# Side-chain replacements in a nanobody against a GIY-YIG domain protein

The target was a GIY-YIG domain-containing protein from Planctomycetota: MSRRTRRLHHRIYVVELDPAVRRERRFIRQNRYTKPGQTCLYVGSTGLDPLIRYANHLRGHKGCPLVRRHAIRLRPDLFADFPAMTWADAVATEEAWAKELREAGYAVYQH

The starting nanobody was: QVQLQESGGGLVQPGGSLRLSCAASGTIVSRTTMGWYRQAPGKERELVASITSNGRRLYAESVEGRFTISRDNVKNTLYLQMNSLKPEDTAMYYCRDFITDSWGQGTQVTVSS

Here is the predicted structure of the unmutated complex.
Amino acid sequence: MSRRTRRLHHRIYVVELDPAVRRERRFIRQNRYTKPGQTCLYVGSTGLDPLIRYANHLRGHKGCPLVRRHAIRLRPDLFADFPAMTWADAVATEEAWAKELREAGYAVYQH
Amino acid sequence: QVQLQESGGGLVQPGGSLRLSCAASGTIVSRTTMGWYRQAPGKERELVASITSNGRRLYAESVEGRFTISRDNVKNTLYLQMNSLKPEDTAMYYCRDFITDSWGQGTQVTVSS
């Protein structure tokens, strides 16, 4: 097994959040001018399978409390086509994807 | 409305090179994640390369080191430089805007003796 293959562990994932998340201080800090009806999203990256990471959020294991309180579902339509990548690529891709989603009209939180 | 038009495909010998182009309108290629996909007959469409708005490039393992994704922001055009082509690269190649989920019509690449 090559070191490069083992290092391609990271994936982007996106969680849809209940609009009540707009009351959270951490969310407001990143989304000062939200509009009613905007879809609210959490964008992250993980070295785990996104389904496992999502379940960890929901059960409160090393997760974001904001996601635990407000998650509706994963949005595979917004992330499944991104390949596994290195940690460094995942950090850069997450930042870009969050910005692109904001420009497309989503209210986005990153932890 | 987003329109994507691929060009540059063709017949090439193994070891040869091609450059694919994707002319875009209705979207700005530098402000979205753009990707190249391919589909061989009887196979699922697969991502070959992508480039994010901040310039991060990702490649399928099968093309790493041989293919290069790039863009020209003035021409609003996405490119795929394909070097050291192999018969297994034979496919219809498509470009995609990830945000709008818009696809081009495709351009055929055939690598054959």
């Amino acid at each position: 097994m090559s070191r490069r293959t083992r290092r391609l562990h990271h994936r982007i994932y996106v969680v849809e959040l209940d609009p009540a998340v707009r009351r959270e201080r951490r969310f407001i800090r990143q989304n000062r001018y939200t509009k009613p009806g905007q879809t609210c999203l959490y964008v992250g990256s993980t070295g785990l399978d996104p389904l496992i990471r999502y379940a960890n959020h929901l059960r409160g294991h090393k997760g974001c409390p904001l996601v635990r309180r407000h998650a509706i579902r994963l949005r595979p339509d917004l992330f499944a086509d991104f390949p596994a990548m290195t940690w460094a690529d995942a950090v850069a891709t997450e930042e870009a994807w969050a910005k692109e989603l904001r420009e497309a009209g989503y209210a986005v939180y990153q932890h | 409305q987003v329109q994507l038009q691929e060009s540059g495909g063709g017949l090439v010998q193994p070891g040869g090179s091609l450059r694919l182009s994707c002319a875009a309108s209705g979207t700005i290629v530098s402000r979205t994640t753009m990707g190249w996909y391919r589909q061989a007959p009887g196979k699922e469409r697969e991502l070959v390369a992508s480039i994010t708005s901040n310039g991060r490039r990702l490649y399928a393992e099968s093309v790493e080191g041989r293919f290069t994704i790039s863009r020209d922001n003035v021409k609003n055009t996405l490119y795929l430089q394909m070097n050291s082509l192999k018969p297994e690269d034979t496919a219809m190649y498509y470009c995609r805007d990830f945000i709008t989920d818009s696809w081009g019509q495709g351009t055929q690449v055939t690598v054959s003796s």

## The site

The site centred on a target helix presenting small A92, T93 and A96 and aromatic W97 between acidic D89, E100 and E103. A neighbouring target loop supplied D81, F82, P83 and M85. The nanobody's CDR2 lay along the helix, its CDR1 met the glutamates, and its CDR3 reached both helix and loop, with framework residues also touching the loop.

All structures and binding changes here were computed from modelled complexes, not measured. Numbering is sequential along each chain rather than by an antibody scheme, and every replacement was in the binder.

## R56H

R56 in CDR2 lay against target D89 and A92 and formed a salt bridge with D89. The histidine mutant was predicted to bind far worse, and the starting design stayed. No reliable complex emerged, so the cause was uncertain, though a shorter, mostly neutral side chain may have given up an attraction that this version of the interface needed.

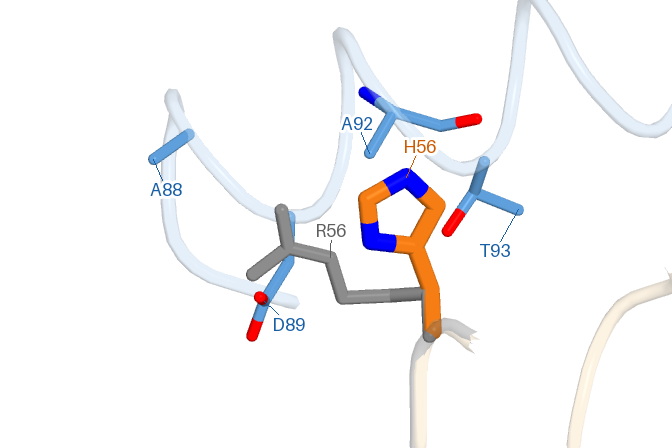
R56H overlaid on the earlier pose, with the old side chain gray, the new one orange, and target D89, A92 and T93 blue. Throughout, dashed lines are the polar contacts of just the one model drawn; only those that persist from model to model count as bonds in the text.

## T52N and L58V

In CDR2, T52 touched target T93 and A96, while L58 touched target P83, M85 and D89. The double mutant underperformed badly in silico and was dropped. It could not be placed with confidence. Either the more polar asparagine or the shorter valine might have weakened the packing.

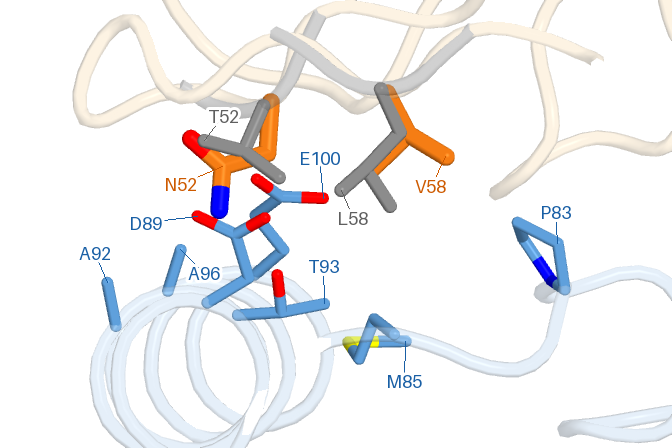
T52N and L58V overlaid on the earlier pose, near target P83, M85, T93 and A96.

## T52F

Binder T52, resting on target T93 and A96, next became phenylalanine. This mutant was predicted to bind better and became the best design so far. The ring kept both contacts and also reached target F82 and W97. Filling the space between helix and loop probably outweighed the contacts that binder S53 lost with target E100.

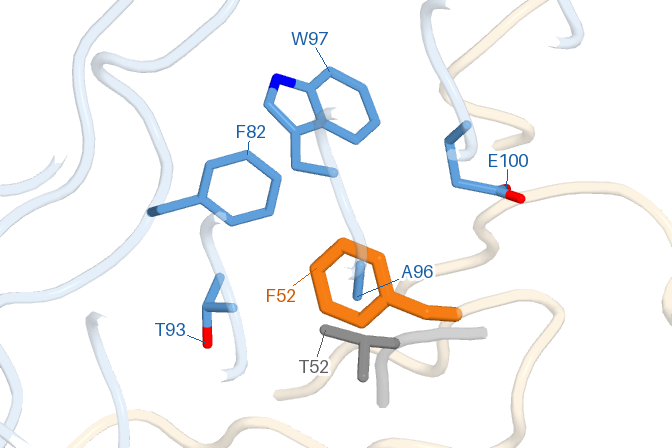
T52F with target F82, T93, A96 and W97.

## Y59I and I99K

Y59 in CDR2 only grazed target P83, whereas I99 in CDR3 sat against target W97 and A104. Replacing both made predicted binding far worse, and neither change was kept. Binder I59 remained peripheral, and K99 kept only target A104. Placing a charge on a nonpolar patch may have been costly, but the two effects could not be separated.

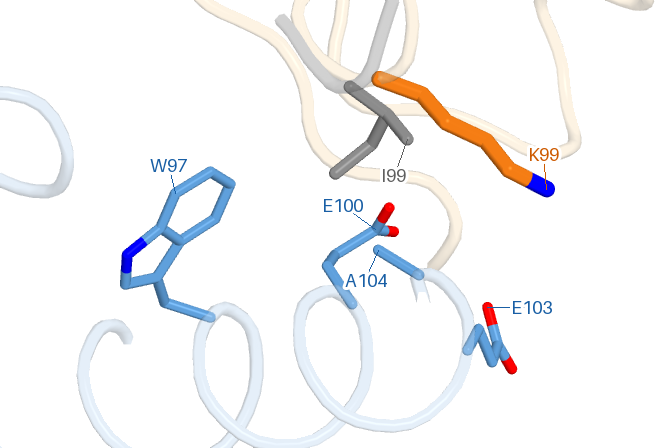
I99K with target W97, E100, E103 and A104.

## T32Y and R56H

T32 in CDR1 scarcely reached target E100. Binder R56 now hydrogen-bonded to target T93 and the D89 backbone, besides its packing and salt bridge. The double mutant outperformed the best design so far in silico, and both replacements were carried forward.

Binder Y32 lay across target E100 and E103. H56 lacked the salt bridge but fitted against target D89, A92 and T93, keeping the T93 hydrogen bond. Binder S53 regained its lost contacts with target E100. Since R56H alone had fared poorly earlier, F52, Y32 or both probably supplied a context in which histidine could work.

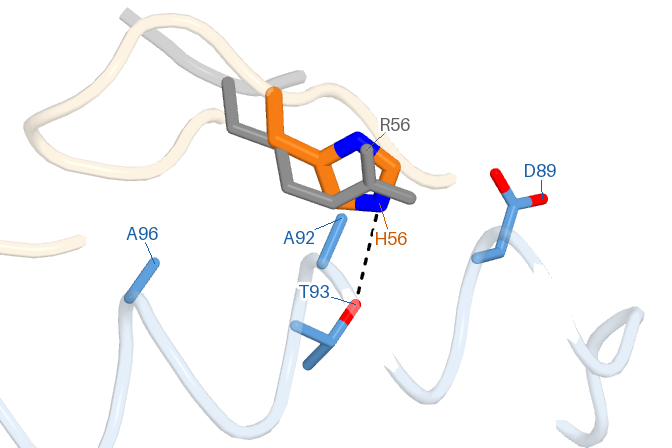
R56H with target D89, A92, T93 and A96.

## S53P

S53 in CDR2 held target E100 through packing and through backbone and side-chain hydrogen bonds. The proline mutant was predicted to bind worse and was set aside. Only the packing survived, and binder T33 lost touch with target W97. Proline has neither a backbone NH nor a hydroxyl to offer a carboxylate, which probably explained the decline.

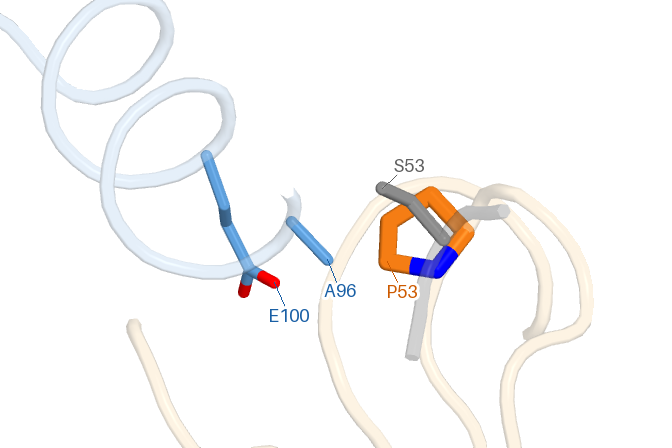
S53P with target A96 and E100.

## Y32F

Binder Y32 rested on target E100 and E103. Removing its hydroxyl left predicted binding about the same, so tyrosine stayed. Phenylalanine touched the same residues, and binder R31 gained a salt bridge with target E103. The hydroxyl therefore seemed dispensable.

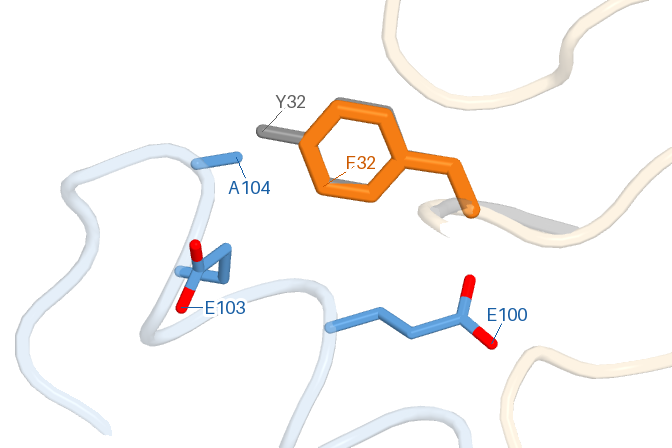
Y32F with target E100, E103 and A104.

## T33N

T33 in CDR1 touched target W97 and made backbone and side-chain hydrogen bonds with target E100. With asparagine, the nanobody was predicted to bind far worse, and threonine was retained. There was no trustworthy pose to inspect. Although polar, asparagine may have lacked the shape to serve both partners.

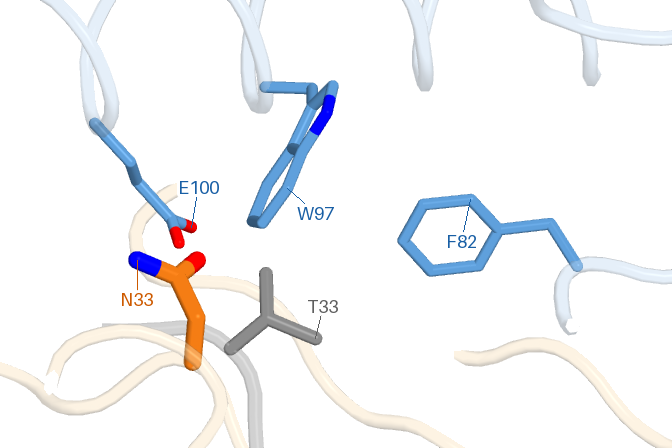
T33N overlaid on the earlier pose, near target F82, W97 and E100.

## T33L

The same binder threonine, bridging target W97 and E100, was then replaced by leucine. This mutant underperformed by a wide margin in silico and was discarded. Leucine contacted target F82 and W97 but lost both hydrogen bonds to E100, suggesting that extra nonpolar contact could not substitute for them.

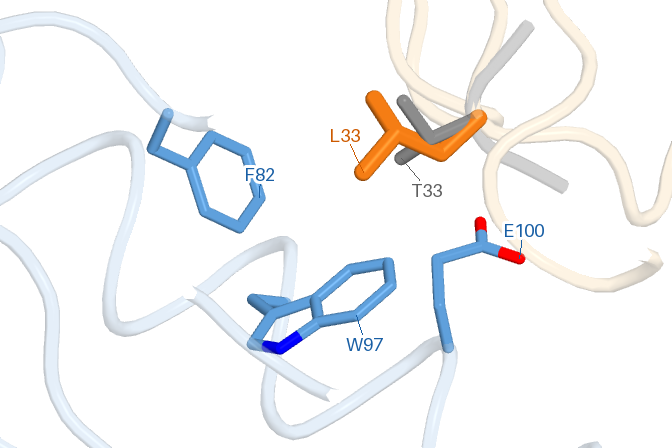
T33L with target F82, W97 and E100.

## Y59N and R96H

Binder Y59 brushed target P83, and R96 in CDR3 formed a salt bridge with target D81. The double mutant was predicted to bind far worse and was not kept. Its placement was uncertain. Loss of the charge pair was a plausible cause, although Y59N could also have contributed.

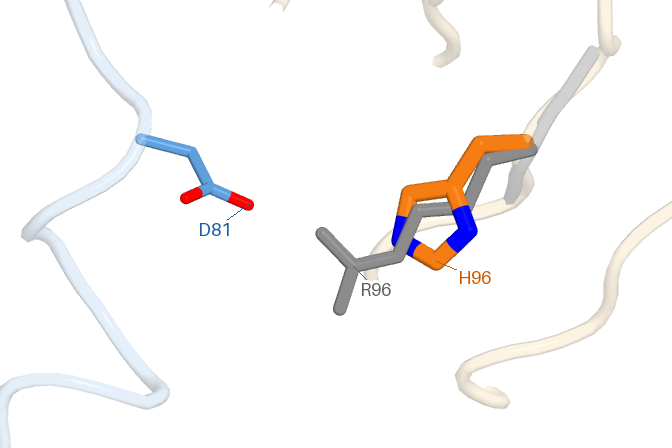
R96H overlaid on the earlier pose, near target D81.

## R96Y

Binder R96, the salt-bridge partner of target D81, was now replaced alone. The tyrosine mutant greatly underperformed in silico, so arginine stayed. Again no dependable complex was found. This single replacement strengthened the inference that the position needed a long, positively charged side chain.

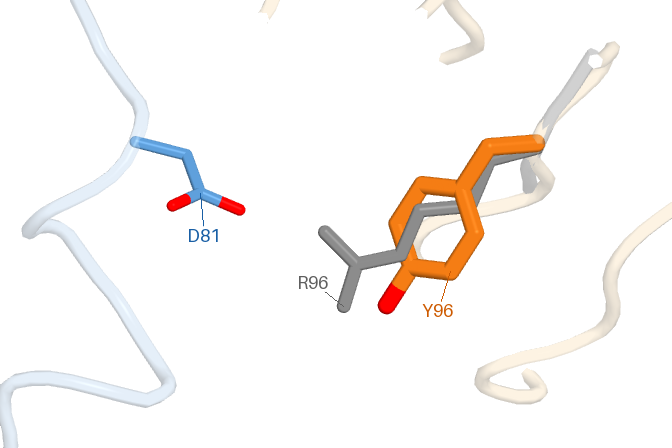
R96Y overlaid on the earlier pose, near target D81.

## N54S

By this stage, N54 in CDR2 made only glancing contact with target A92 and A96. The serine mutant was predicted to bind better and became the best design so far. Serine merely skimmed target A96, so the contacts did not explain the gain. A smaller residue may have sat more easily beside the helix.

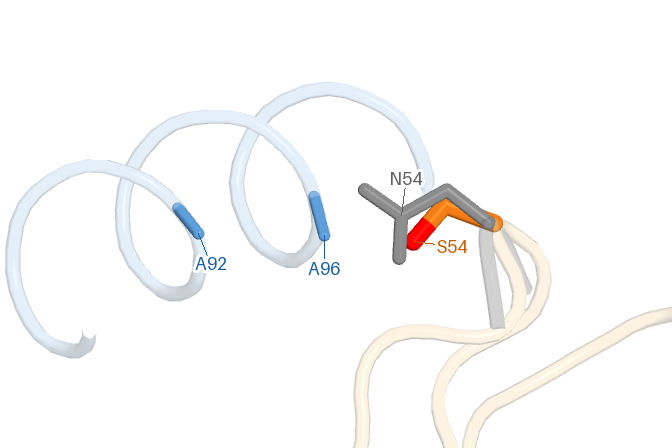
N54S with target A92 and A96.

## T33S and F52Y

Binder T33 linked target W97 and E100, while F52 nestled among target F82, T93, A96 and W97. The double mutant was predicted to bind far worse and was dropped. The nanobody shifted, and neither new residue touched target W97. Binder S33 kept the side-chain hydrogen bond to target E100 but not the backbone one, and binder Y37 lost its bond to target D81. The missing methyl, the added hydroxyl or both may have disturbed a close fit.

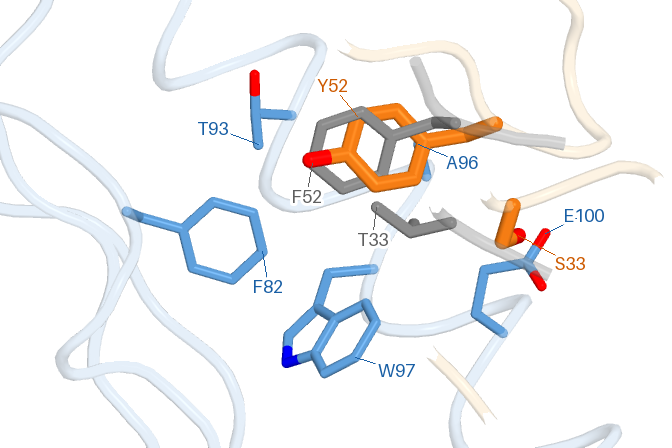
T33S and F52Y with target F82, T93, A96, W97 and E100.

## H56K

Binder H56 lay against target D89, A92 and T93, hydrogen-bonding to T93. Lysine underperformed it in silico and was not adopted. It restored a salt bridge with target D89 and still touched A92, but lost T93. In this background, the fit against T93 apparently mattered more than the charge pair.

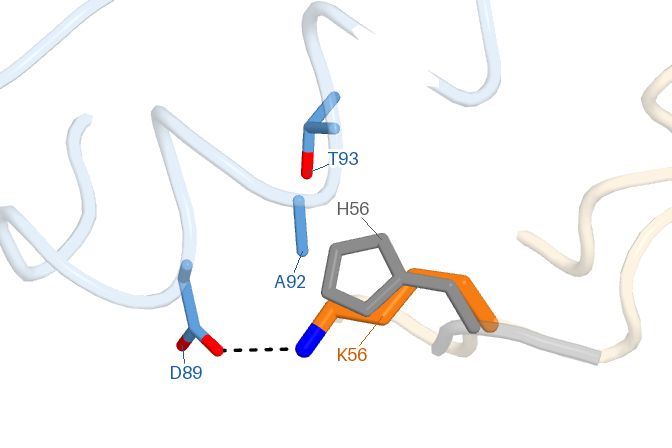
H56K with target D89, A92 and T93.

## S54W

Binder S54 had only marginal contact with target A96. The tryptophan mutant was predicted to bind far worse, and serine remained. No convincing pose was obtained. Together with the gain from N54S, this suggested that the position had little room for bulk.

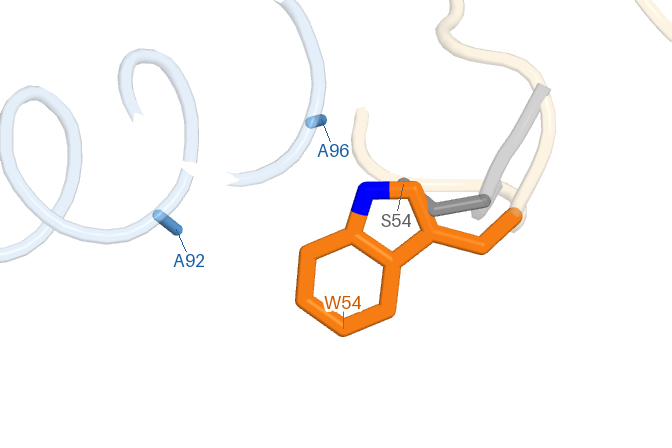
S54W overlaid on the earlier pose, near target A92 and A96.

## S53R

Binder S53 touched target E100 and made a backbone hydrogen bond to it. The arginine mutant was predicted to bind worse and was set aside. Arginine lay along target E100 and E103 without forming a salt bridge, and the backbone bond disappeared. Close hydrogen bonding seemed more useful here than opposite charge.

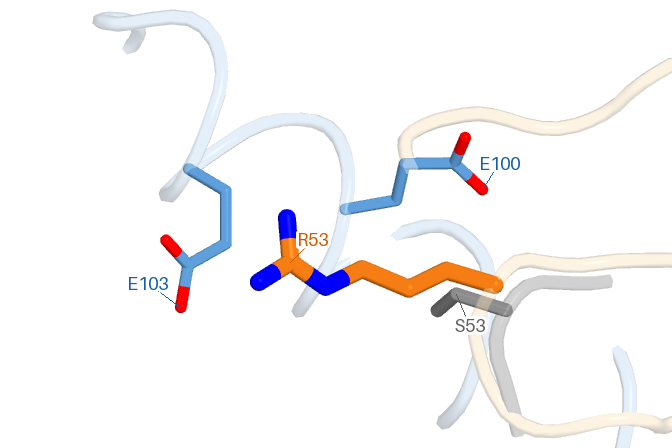
S53R with target E100 and E103.

## F52V

Binder F52 spanned target F82, T93, A96 and W97. Valine underperformed it severely in silico and was rejected. In a shifted pose, valine touched target F82 and W97 but not T93 or A96. Binder H56 also lost target T93, and binder L47 lost target F82. Like the original threonine, valine was probably too small to span the pocket.

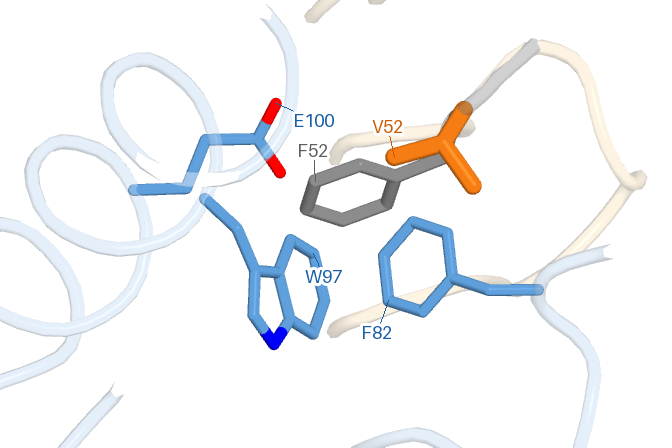
F52V near target F82, W97 and E100, with the earlier binder overlaid on the new pose.

## I99Y

Binder I99 contacted target W97 and A104. The tyrosine mutant performed about equally in silico, so isoleucine stayed. Tyrosine kept only target A104. Binder T33 and F98 also lost target W97, while binder Y32 gained contact with target W97 and E100, perhaps compensating. Losing the W97 contact at this position was thus not enough by itself to explain the earlier result with Y59I and I99K.

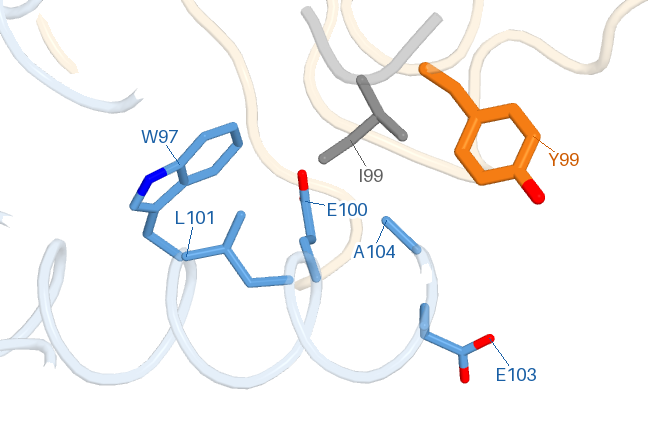
I99Y with target W97, E100, L101 and A104.

## The resulting design

The best design overall carried T32Y, T52F, N54S and R56H: QVQLQESGGGLVQPGGSLRLSCAASGTIVSRYTMGWYRQAPGKERELVASIFSSGHRLYAESVEGRFTISRDNVKNTLYLQMNSLKPEDTAMYYCRDFITDSWGQGTQVTVSS

It was predicted to bind far better than the starting nanobody, and its interface was modelled with confidence.

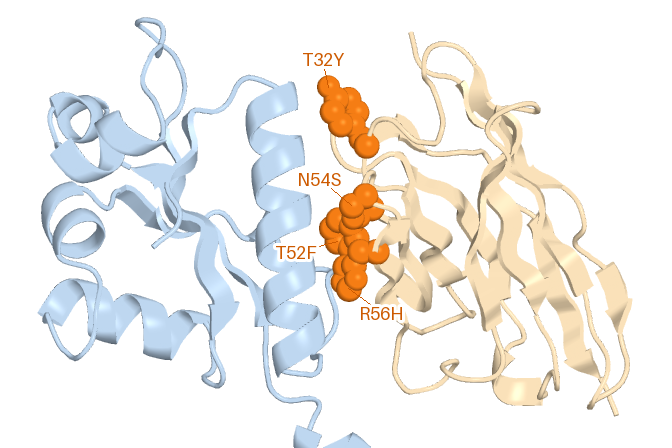
The whole complex, with the target pale blue, the binder pale orange, and the side chains from T32Y, T52F, N54S and R56H as orange spheres.

## What this target wants from a binder

The predictions favored phenylalanine at binder position 52, filling the space among target F82, T93, A96 and W97. Around it they favored precise polar partners: binder T33 and S53 for target E100, and binder R96 for target D81. Position 54 did best with a small serine. Histidine at 56, bonded to target T93, was favored in the company of F52 and Y32, and phenylalanine served about as well as tyrosine at 32.

Binder L47, L58, F98 and I99 supplied further nonpolar packing, with tyrosine tolerated at 99. Framework Y37, E61 and E64 met target D81, L8 and R4 respectively, but were never varied.

The predictions argued against a small residue at binder position 52, bulk at 54, asparagine or leucine at 33, proline or arginine at 53, and removal of the arginine at 96. Although the site was acidic, no mutant that added a lysine or arginine improved predicted binding.